User: The target is a DUF6398 domain-containing protein from Bacteroidota, possibly just one domain of it: MNTEKIENQKQQILDLLRDFCSQKLDEEYFKLAERLTLKLARKRNSPLATGQPKIWAAAIIHALGTINFLFDKSFDPYLSVDDINNYFGTNKSTSGNKSRQIRDLLKLSPFDNEFSTQNIQDNDPFADFVMVDGLIVPLDTLPEQYQREVRQARAEGKDISFTTQ

The starting design is a 65-residue minibinder: MITKEEKEELLEEFKEELEEFKDYFSEEEFEDLFDFFEEMIERNNNRFRIKLAFAFLKYLFREKR

Structure prediction before any mutation:
């Protein structure tokens, strides 16, 4: 029962996301939205077991938009939160709250390794920085061995920070 | 490469955006954030990356609320 319901929910959400992204965004956003939907569906006690597919679809786009600066007019692509909710026929507060639930559950933030657009990943303004003792410092102020360690970890898709006490 | 005038404009825009969050920061914290953003501008010297840094800092401020 639960597995069949989650599968049906997942498919309905994916169909909505495909239609939305083909009309209002692009293939890259659909691939990110698809990946996010599948990750939610695979969670133990998946949250997709409840709720309306249209609210999930709006929330998934909102979550991706939040971490990829979709709602900032100075970037491309741009959509408003209203553009999303008007398309799906959803309430801004409801989809926004669900978006926050998604972002908290999956610990999503800008420059995420799995859910950031390629343009954002390629232009990370913190690429030349690293965290040391809770402070962000330029990577080139560290001894060369640590610089290599940071570059290697990042090439493997890992986070890295240091403590010196 | 951005000009000195452009750097100054970005710093003023950043200061204006921080006004919304002024009550959440001590004067020392505010100065530290301003110094950090100035360092980010200096190190990146690329308009698009600086715009992304600014967008990310605004994201962090909104998440604090």
């Amino acid at each position: 029962m639960n597995t069949e319901k989650i599968e049906n929910q997942k498919q309905q959400i994916l169909d909505l996301l495909r239609d939305f992204c083909s009309q209002k965004l692009d293939e890259e956003y659909f691939k990110l939205a698809e990946r996010l939907t599948l990750k939610l569906a695979r969670k133990r006690n998946s949250p997709l077991a409840t709720g309306q597919p249209k609210i999930w679809a709006a929330a998934i786009i909102h979550a991706l938009g939040t971490i990829n600066f979709l709602f900032d007019k100075s970037f491309d692509p741009y959509l408003s939160v209203d553009d999303i909710n008007n398309y799906f026929g959803t309430n801004k507060s409801t989809s926004g709250n669900k978006s926050r639930q998604i972002r908290d559950l999956l610990k999503l933030s800008p420059f995420d390794n799995e859910f950031s657009t390629q343009n954002i990943q390629d232009n990370d303004p913190f690429a030349d920085f690293v965290m040391v003792d809770g402070l962000i410092v330029p990577l080139d102020t560290l001894p060369e061995q640590y610089q290599r360690e940071v570059r290697q970890a990042r090439a493997e898709g890992k986070d890295i920070s240091f403590t010196t006490q | 490469m951005i000009t000195k005038e452009e750097k100054e404009e970005l710093l003023e825009e950043f200061k204006e955006e921080l006004e919304e969050f002024k009550d959440y920061f001590s004067e020392e914290e505010f100065e530290d954030l301003f110094d950090f953003f100035e360092e980010m501008i200096e190190r990146n010297n690329n308009r698009f990356r600086i715009k992304l840094a600014f967008a990310f800092l605004k994201y962090l401020f909104r998440e604090k609320r």

How does it sit?

Reply: Helix 3 of the binder lays Phe48, Leu52, Ala55 and Phe56 across a largely nonpolar patch that includes the target's Phe69, Phe75, Phe111, Pro125 and Phe126. Helix 2 covers the target's Phe129, Ile136 and Pro138, and salt bridges line the edges. Every residue mentioned with a number above 65 belongs to the target, and the rest belong to the binder.

All structures and binding effects here are predictions, with no binder made or tested. Each variant is compared with the template, the best design so far.

User: What happens with Leu52Ile and Ala53Gln? Leu52 touches Phe69, Phe75, Asn123 and Pro125, and Ala53 touches Pro125.

Reply: The pair is predicted to impair binding. Ile52 reaches Phe111 and Ile120 but leaves Phe69. Gln53 stays on Pro125, while the binder's Asn44 and Arg49 lose hold of it. Either edit may disturb the fit around that proline.

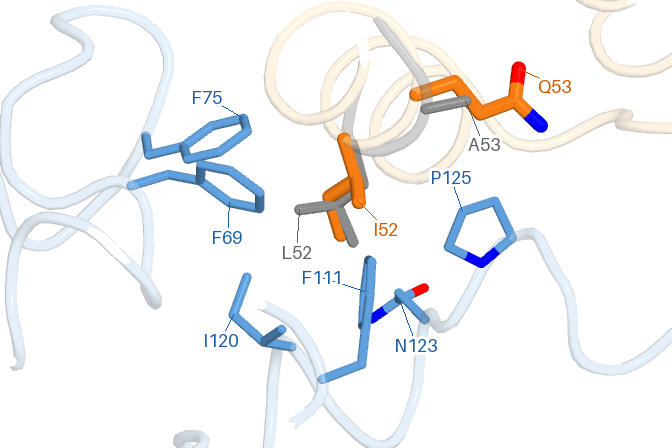
Leu52Ile and Ala53Gln near Phe69, Phe75 and Pro125, with old side chains gray, new ones orange and target residues blue. These views use one predicted model apiece and draw its polar contacts as dashes; the text goes by what most predictions agree on, which may be fewer bonds.

User: And Ala53Val alone, at that same contact with Pro125?

Reply: Predicted binding is about the same, so the template stays. Valine adds Phe126, but Arg49 slips off Pro125, and the changes may cancel.

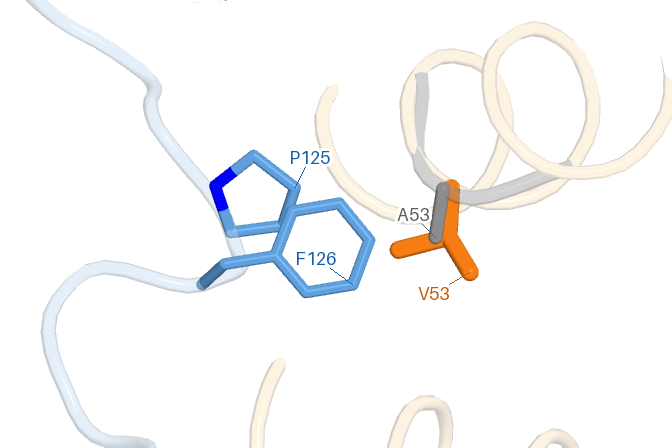
Ala53Val beside the target's Pro125 and Phe126.

User: Ala55 rests on Phe69 and Phe75. What does Ala55Glu do?

Reply: This variant is less likely to bind, by the model. Glutamate still touches both rings, but puts a negative charge on a greasy surface and close to the target's Asp72. Repulsion and the cost of shedding water probably both count.

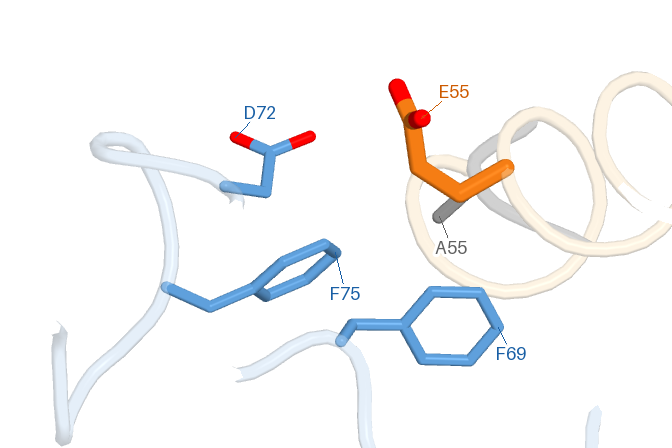
Ala55Glu with the target's Phe69, Asp72 and Phe75.

User: How about Arg43Ile, Leu52Phe and Tyr59Phe? Arg43 pairs with Asp140 and touches Phe129 and Pro138, Leu52 sits by Phe69 and Phe75, and Tyr59 meets Thr66 and Pro110.

Reply: It is predicted to bind far worse, and the model cannot place it reliably. Losing the salt bridge or crowding position 52 could be responsible, but the edits cannot be separated.

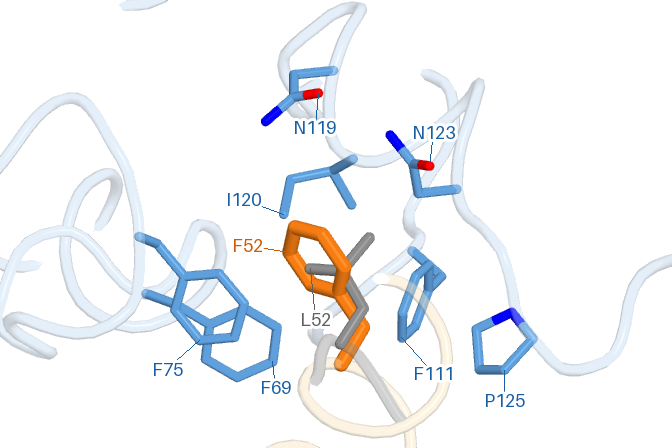
Leu52Phe among target residues including Phe69, Phe75 and Phe111.

User: Phe56 lies against Pro110, Phe111 and Phe126. What if Phe56Pro accompanies Leu52His, next to Phe75?

Reply: The model makes binding much less likely and settles on no dependable arrangement. Proline removes an aromatic ring and tends to break helices, while histidine brings polarity into a nonpolar patch. Either could be enough.

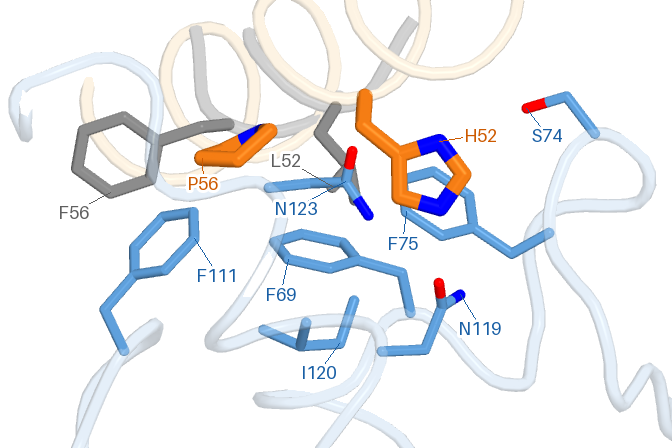
Leu52His and Phe56Pro, with target residues including Phe69, Phe75 and Phe111.

User: Take Phe36Ile, Leu52Ser and Glu63Asp. Phe36 covers Phe126 and Ile136, Leu52 has its usual neighbours, and Glu63 pairs with Arg100 and Arg103.

Reply: These are predicted to impair binding, and the docking is again uncertain. All three side chains shrink, which may leave gaps in the packing and stretch the salt bridges.

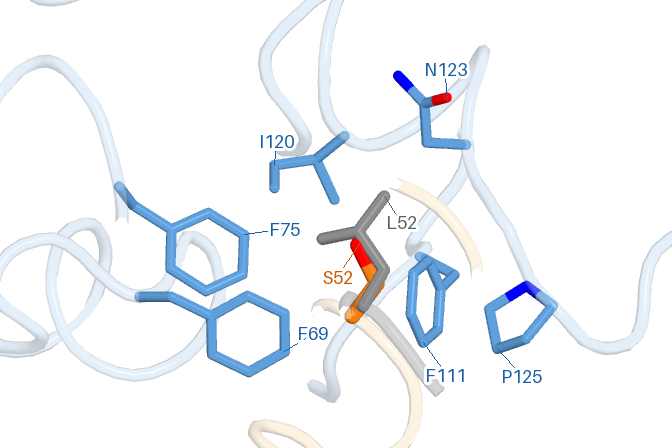
Leu52Ser near the target's Phe69, Phe75 and Pro125.

User: What about Arg49Ala with Phe56Tyr? Arg49 touches Asn123 and Pro125, and Phe56 touches Pro110, Phe111 and Phe126.

Reply: The model sees little difference, and the template is unchanged. Both new residues keep the old partners, and the binder's Asn46 gains a hydrogen bond to Asn123. Apparently the ring at 56 tolerates a hydroxyl, and the charge at 49 is dispensable.

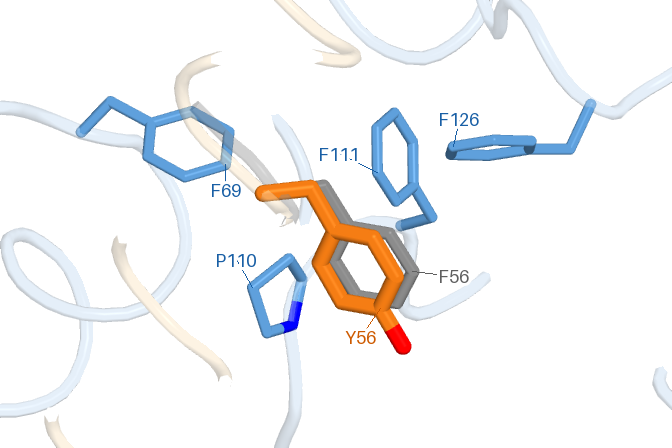
Phe56Tyr with the target's Phe69, Pro110, Phe111 and Phe126.

User: Suppose those two edits come with Glu5Lys and Asp32Asn, where neither old residue has a steady target contact.

Reply: That combination is predicted to bind better, and all four edits enter the template. Asn32 lies against Leu135 and Ile136 and hydrogen-bonds to the Ile136 backbone, while Glu28 also reaches Leu135. Since Arg49Ala and Phe56Tyr changed little by themselves, the added pair seems to matter. Asn32 is the likelier contributor, as its amide can donate a hydrogen bond that aspartate cannot, though Lys5, off the interface, may help indirectly.

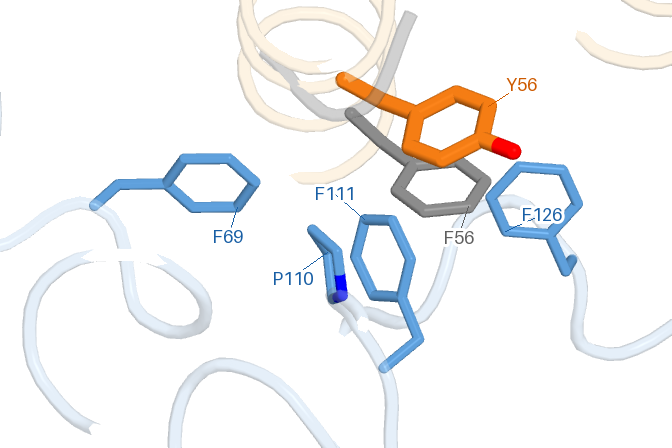
Phe56Tyr amid the target's Phe69, Pro110, Phe111 and Phe126.

User: Glu39 now touches Phe129, and Phe48 touches Phe75, Asn119 and Asn123. How do Glu39Ile and Phe48Gln fare?

Reply: Together they make binding less likely, by the model. Ile39 adds Pro138 and Gln48 hydrogen-bonds to Asn119, but Phe36 loses Pro125 and Leu52 loses Phe111. A new hydrogen bond may not repay the loss of a ring against Phe75.

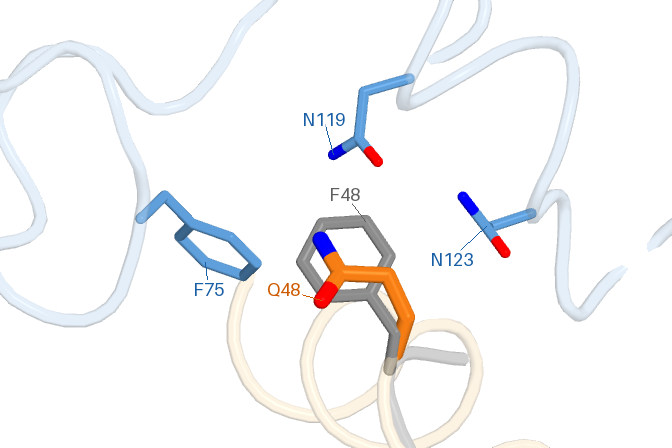
Phe48Gln beside the target's Phe75, Asn119 and Asn123.

User: Consider Met40Gln, Phe48Met, Leu52Tyr and Ala55Ile. Met40 rests on Pro125 and Phe129, and the other three surround Phe75.

Reply: Predicted binding is far worse, with no trustworthy placement on the target. Larger residues at 52 and 55 could overfill the patch, and glutamine makes position 40 polar. No single edit can be blamed.

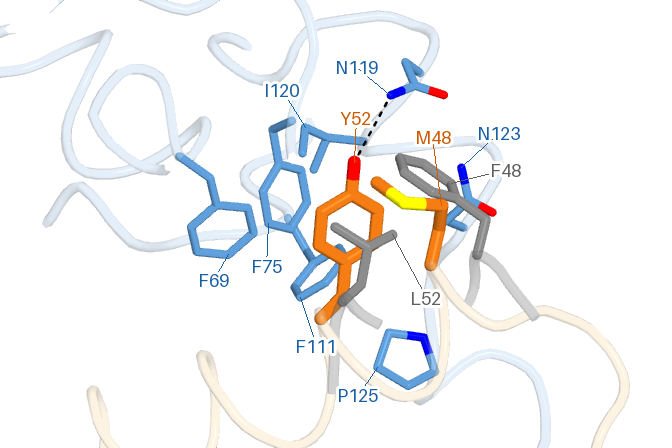
Leu52Tyr and Phe48Met near the target's Phe75, Asn119 and Asn123.

User: And Met1Ser with Tyr59Trp? Met1 has no lasting contact, while Tyr59 touches Thr66, Ser109 and Pro110.

Reply: They are predicted to improve binding, and both are carried forward. Trp59 keeps Ser109 and Pro110 but gives up Thr66, and Ser1 stays clear of the target. The broader ring may cover the proline better, although the contacts alone do not explain the gain.

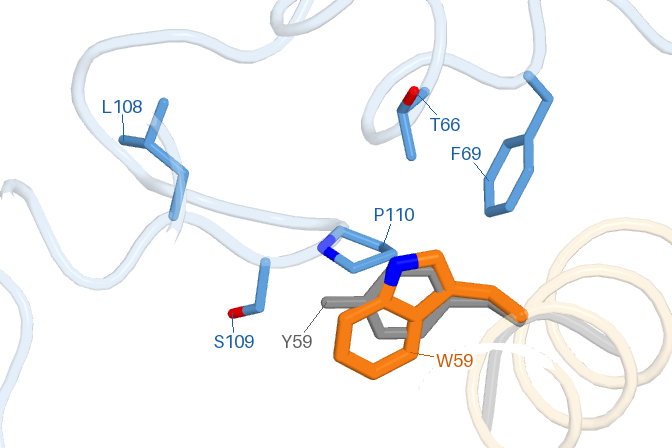
Tyr59Trp with the target's Thr66, Ser109 and Pro110.

User: What of Asn46Asp and Trp59Leu? Asn46, in a binder loop, hydrogen-bonds to Asn123, and Trp59 sits on Ser109 and Pro110.

Reply: This variant is much less likely to bind, by the model. Asp46 only grazes Asn123, and Leu59 retains just Pro110. The lost hydrogen bond and the smaller, non-aromatic side chain are both plausible causes.

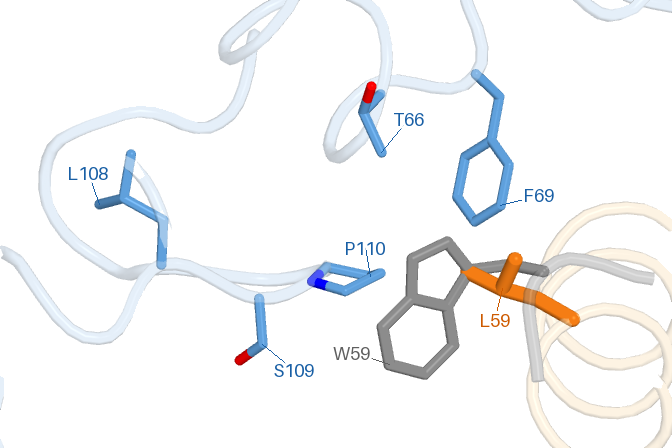
Trp59Leu near the target's Leu108, Ser109 and Pro110.

User: How do Glu28Met, Asn32Asp, Phe48Met and Lys51Glu work out? Glu28 and Asn32 touch Leu135, Phe48 and Lys51 touch Phe75, and Asn32 and Lys51 hydrogen-bond to the backbones of Ile136 and Ser74, respectively.

Reply: They are predicted to impair binding severely. Positions 28 and 32 lose steady contact, Met48 leaves Asn119, and Glu51 leaves Ser74. Both backbone hydrogen bonds disappear, probably because carboxylates cannot replace the donors at 32 and 51.

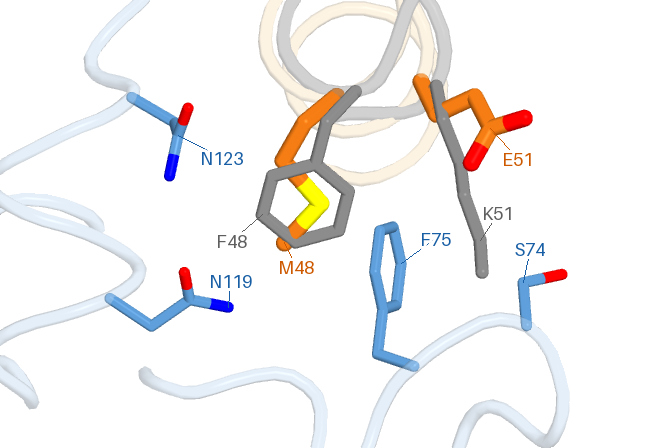
Phe48Met and Lys51Glu with the target's Ser74, Phe75, Asn119 and Asn123.

User: What does Glu28Arg do by itself, where Glu28 leans on Leu135?

Reply: Binding is predicted to stay much as it is, and the edit is not kept. Arginine holds Leu135 and hydrogen-bonds to the Asp133 backbone, while Glu63 loses its salt bridge with Arg100. Position 28 seems to accept either charge.

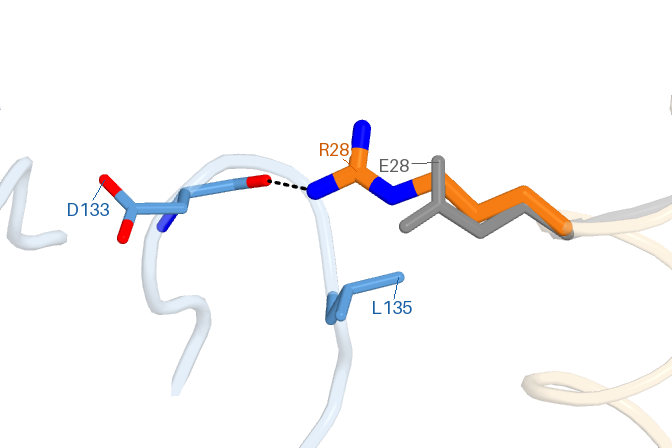
Glu28Arg beside the target's Asp133 and Leu135.

User: Now Glu28Gly, Leu52Asn and Glu63Lys. Glu28 touches Leu135, Glu63 pairs with Arg100 and Arg103, and Leu52 spans Phe69, Phe75, Phe111, Ile120, Asn123 and Pro125.

Reply: The model predicts far worse binding. Gly28 hardly meets Leu135, and Lys63 loses the salt bridges, as expected for a positive charge facing arginines. Asn52 hydrogen-bonds to the Asn123 backbone but packs only against Phe111, and Phe48 leaves Phe75 and Asn119. The damage is probably shared among these sites.

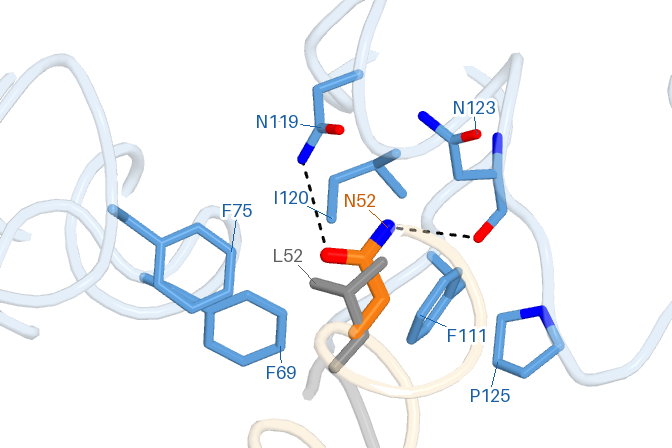
Leu52Asn among target residues including Phe75, Phe111 and Asn123.

User: Phe21, in helix 1, makes no steady contact with the target. What about Phe21Leu?

Reply: It is predicted to bind better and becomes the template. Leucine makes no steady contact either, so the interface offers no explanation. It may alter how the binder's own helices pack.

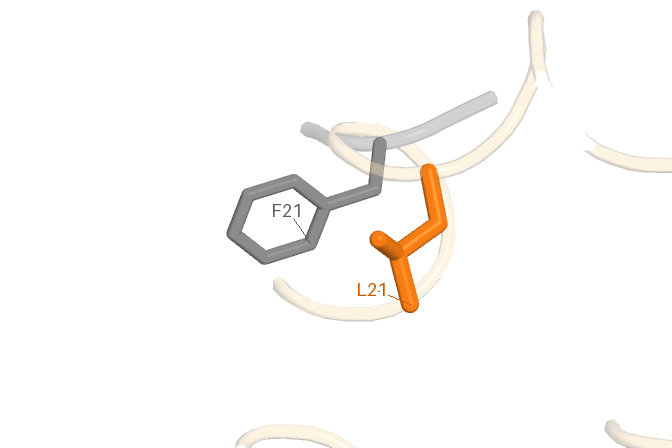
Phe21Leu, with no target residue close enough to be drawn.

User: And Ile41Val, Leu52Asn and Arg62Asp? Of these, only Leu52 consistently touches the target, in the patch around Phe75 and Phe111.

Reply: Binding becomes less likely, by the model. Asn52 keeps those two rings and bonds to the Asn123 backbone, but loses Phe69, Ile120 and Pro125, and Phe48 again leaves Phe75. That suggests a small polar residue fills this site poorly, though the other edits could act through the fold.

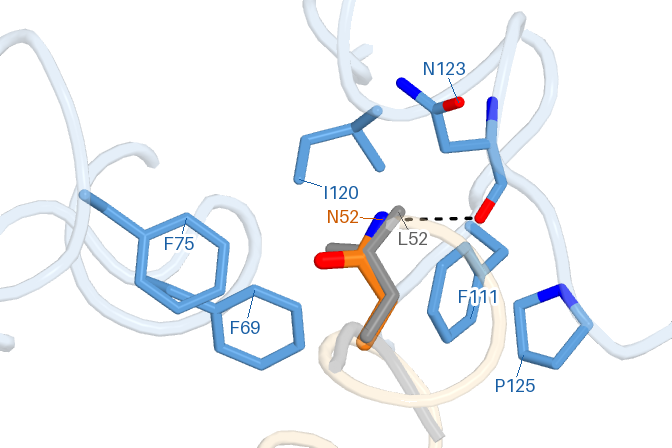
Leu52Asn with the target's Phe69, Phe75, Phe111 and Asn123.

User: What happens with Glu28Met, Phe36Trp and Ala49Ile? Glu28 touches Leu135, Phe36 touches Pro125, Phe126, Phe129 and Ile136, and Ala49 only brushes Asn123 and Pro125.

Reply: The three are predicted to improve binding and join the template. Met28 stays on Leu135, and Ile49 settles against Asn123 and Pro125. Trp36 keeps its predecessor's partners and adds a hydrogen bond to the Pro125 backbone, something an indole can donate and a phenyl ring cannot. Each could contribute. Met28 also appeared in a variant predicted to bind far worse, which suggests its companions mattered there.

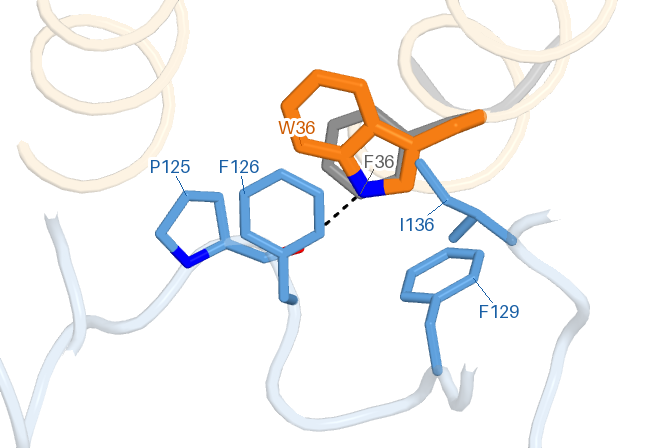
Phe36Trp with the target's Pro125, Phe126, Phe129 and Ile136.

User: Which design comes out best overall?

Reply: That latest template, which is predicted to bind far better than the start and has a confidently modelled interface: SITKKEKEELLEEFKEELEELKDYFSEMEFENLFDWFEEMIERNNNRFIIKLAFAYLKWLFREKR

Relative to the start, it carries Met1Ser, Glu5Lys, Phe21Leu, Glu28Met, Asp32Asn, Phe36Trp, Arg49Ile, Phe56Tyr and Tyr59Trp.

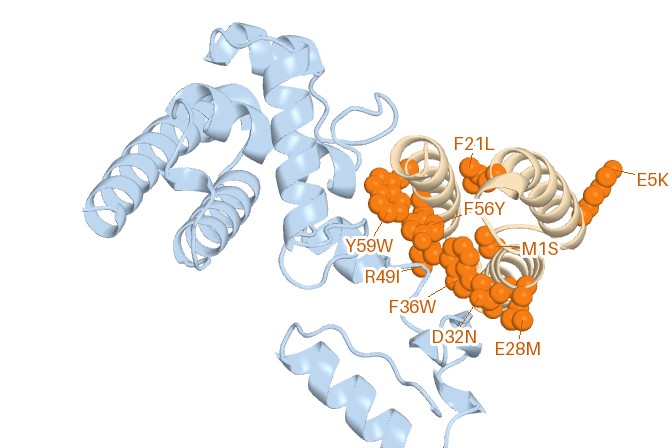
The whole final complex, with the target pale blue, the binder pale orange and side chains that differ from the start as orange spheres.

User: So what does this target want from a binder?

Reply: The predictions favor a close nonpolar fit along helix 3: phenylalanine at 48, leucine at 52 and alanine at 55 around the target's Phe75, either phenylalanine or tyrosine at 56, and tryptophan at 59 over Pro110. Every variant replacing Leu52 is predicted to bind worse, although each carries other edits too.

On helix 2, they favor tryptophan at 36 and methionine at 40 against Pro125 and Phe129. Hydrogen-bond donors at 32, 36 and 51 meet the target's backbone, Arg43 pairs with Asp140, and Glu63 pairs with Arg100 and Arg103. Positions 28, 49 and 53 look more permissive, and Leu21 shows that a residue outside the interface can matter.

The clearest thing to avoid, by the model, is a negative charge at 55, near Asp72. With less certainty, because the edits come in groups, the predictions also disfavor acids at 32, 46 and 51, polar or aromatic residues at 52, proline at 56, leucine at 59 and a positive charge at 63.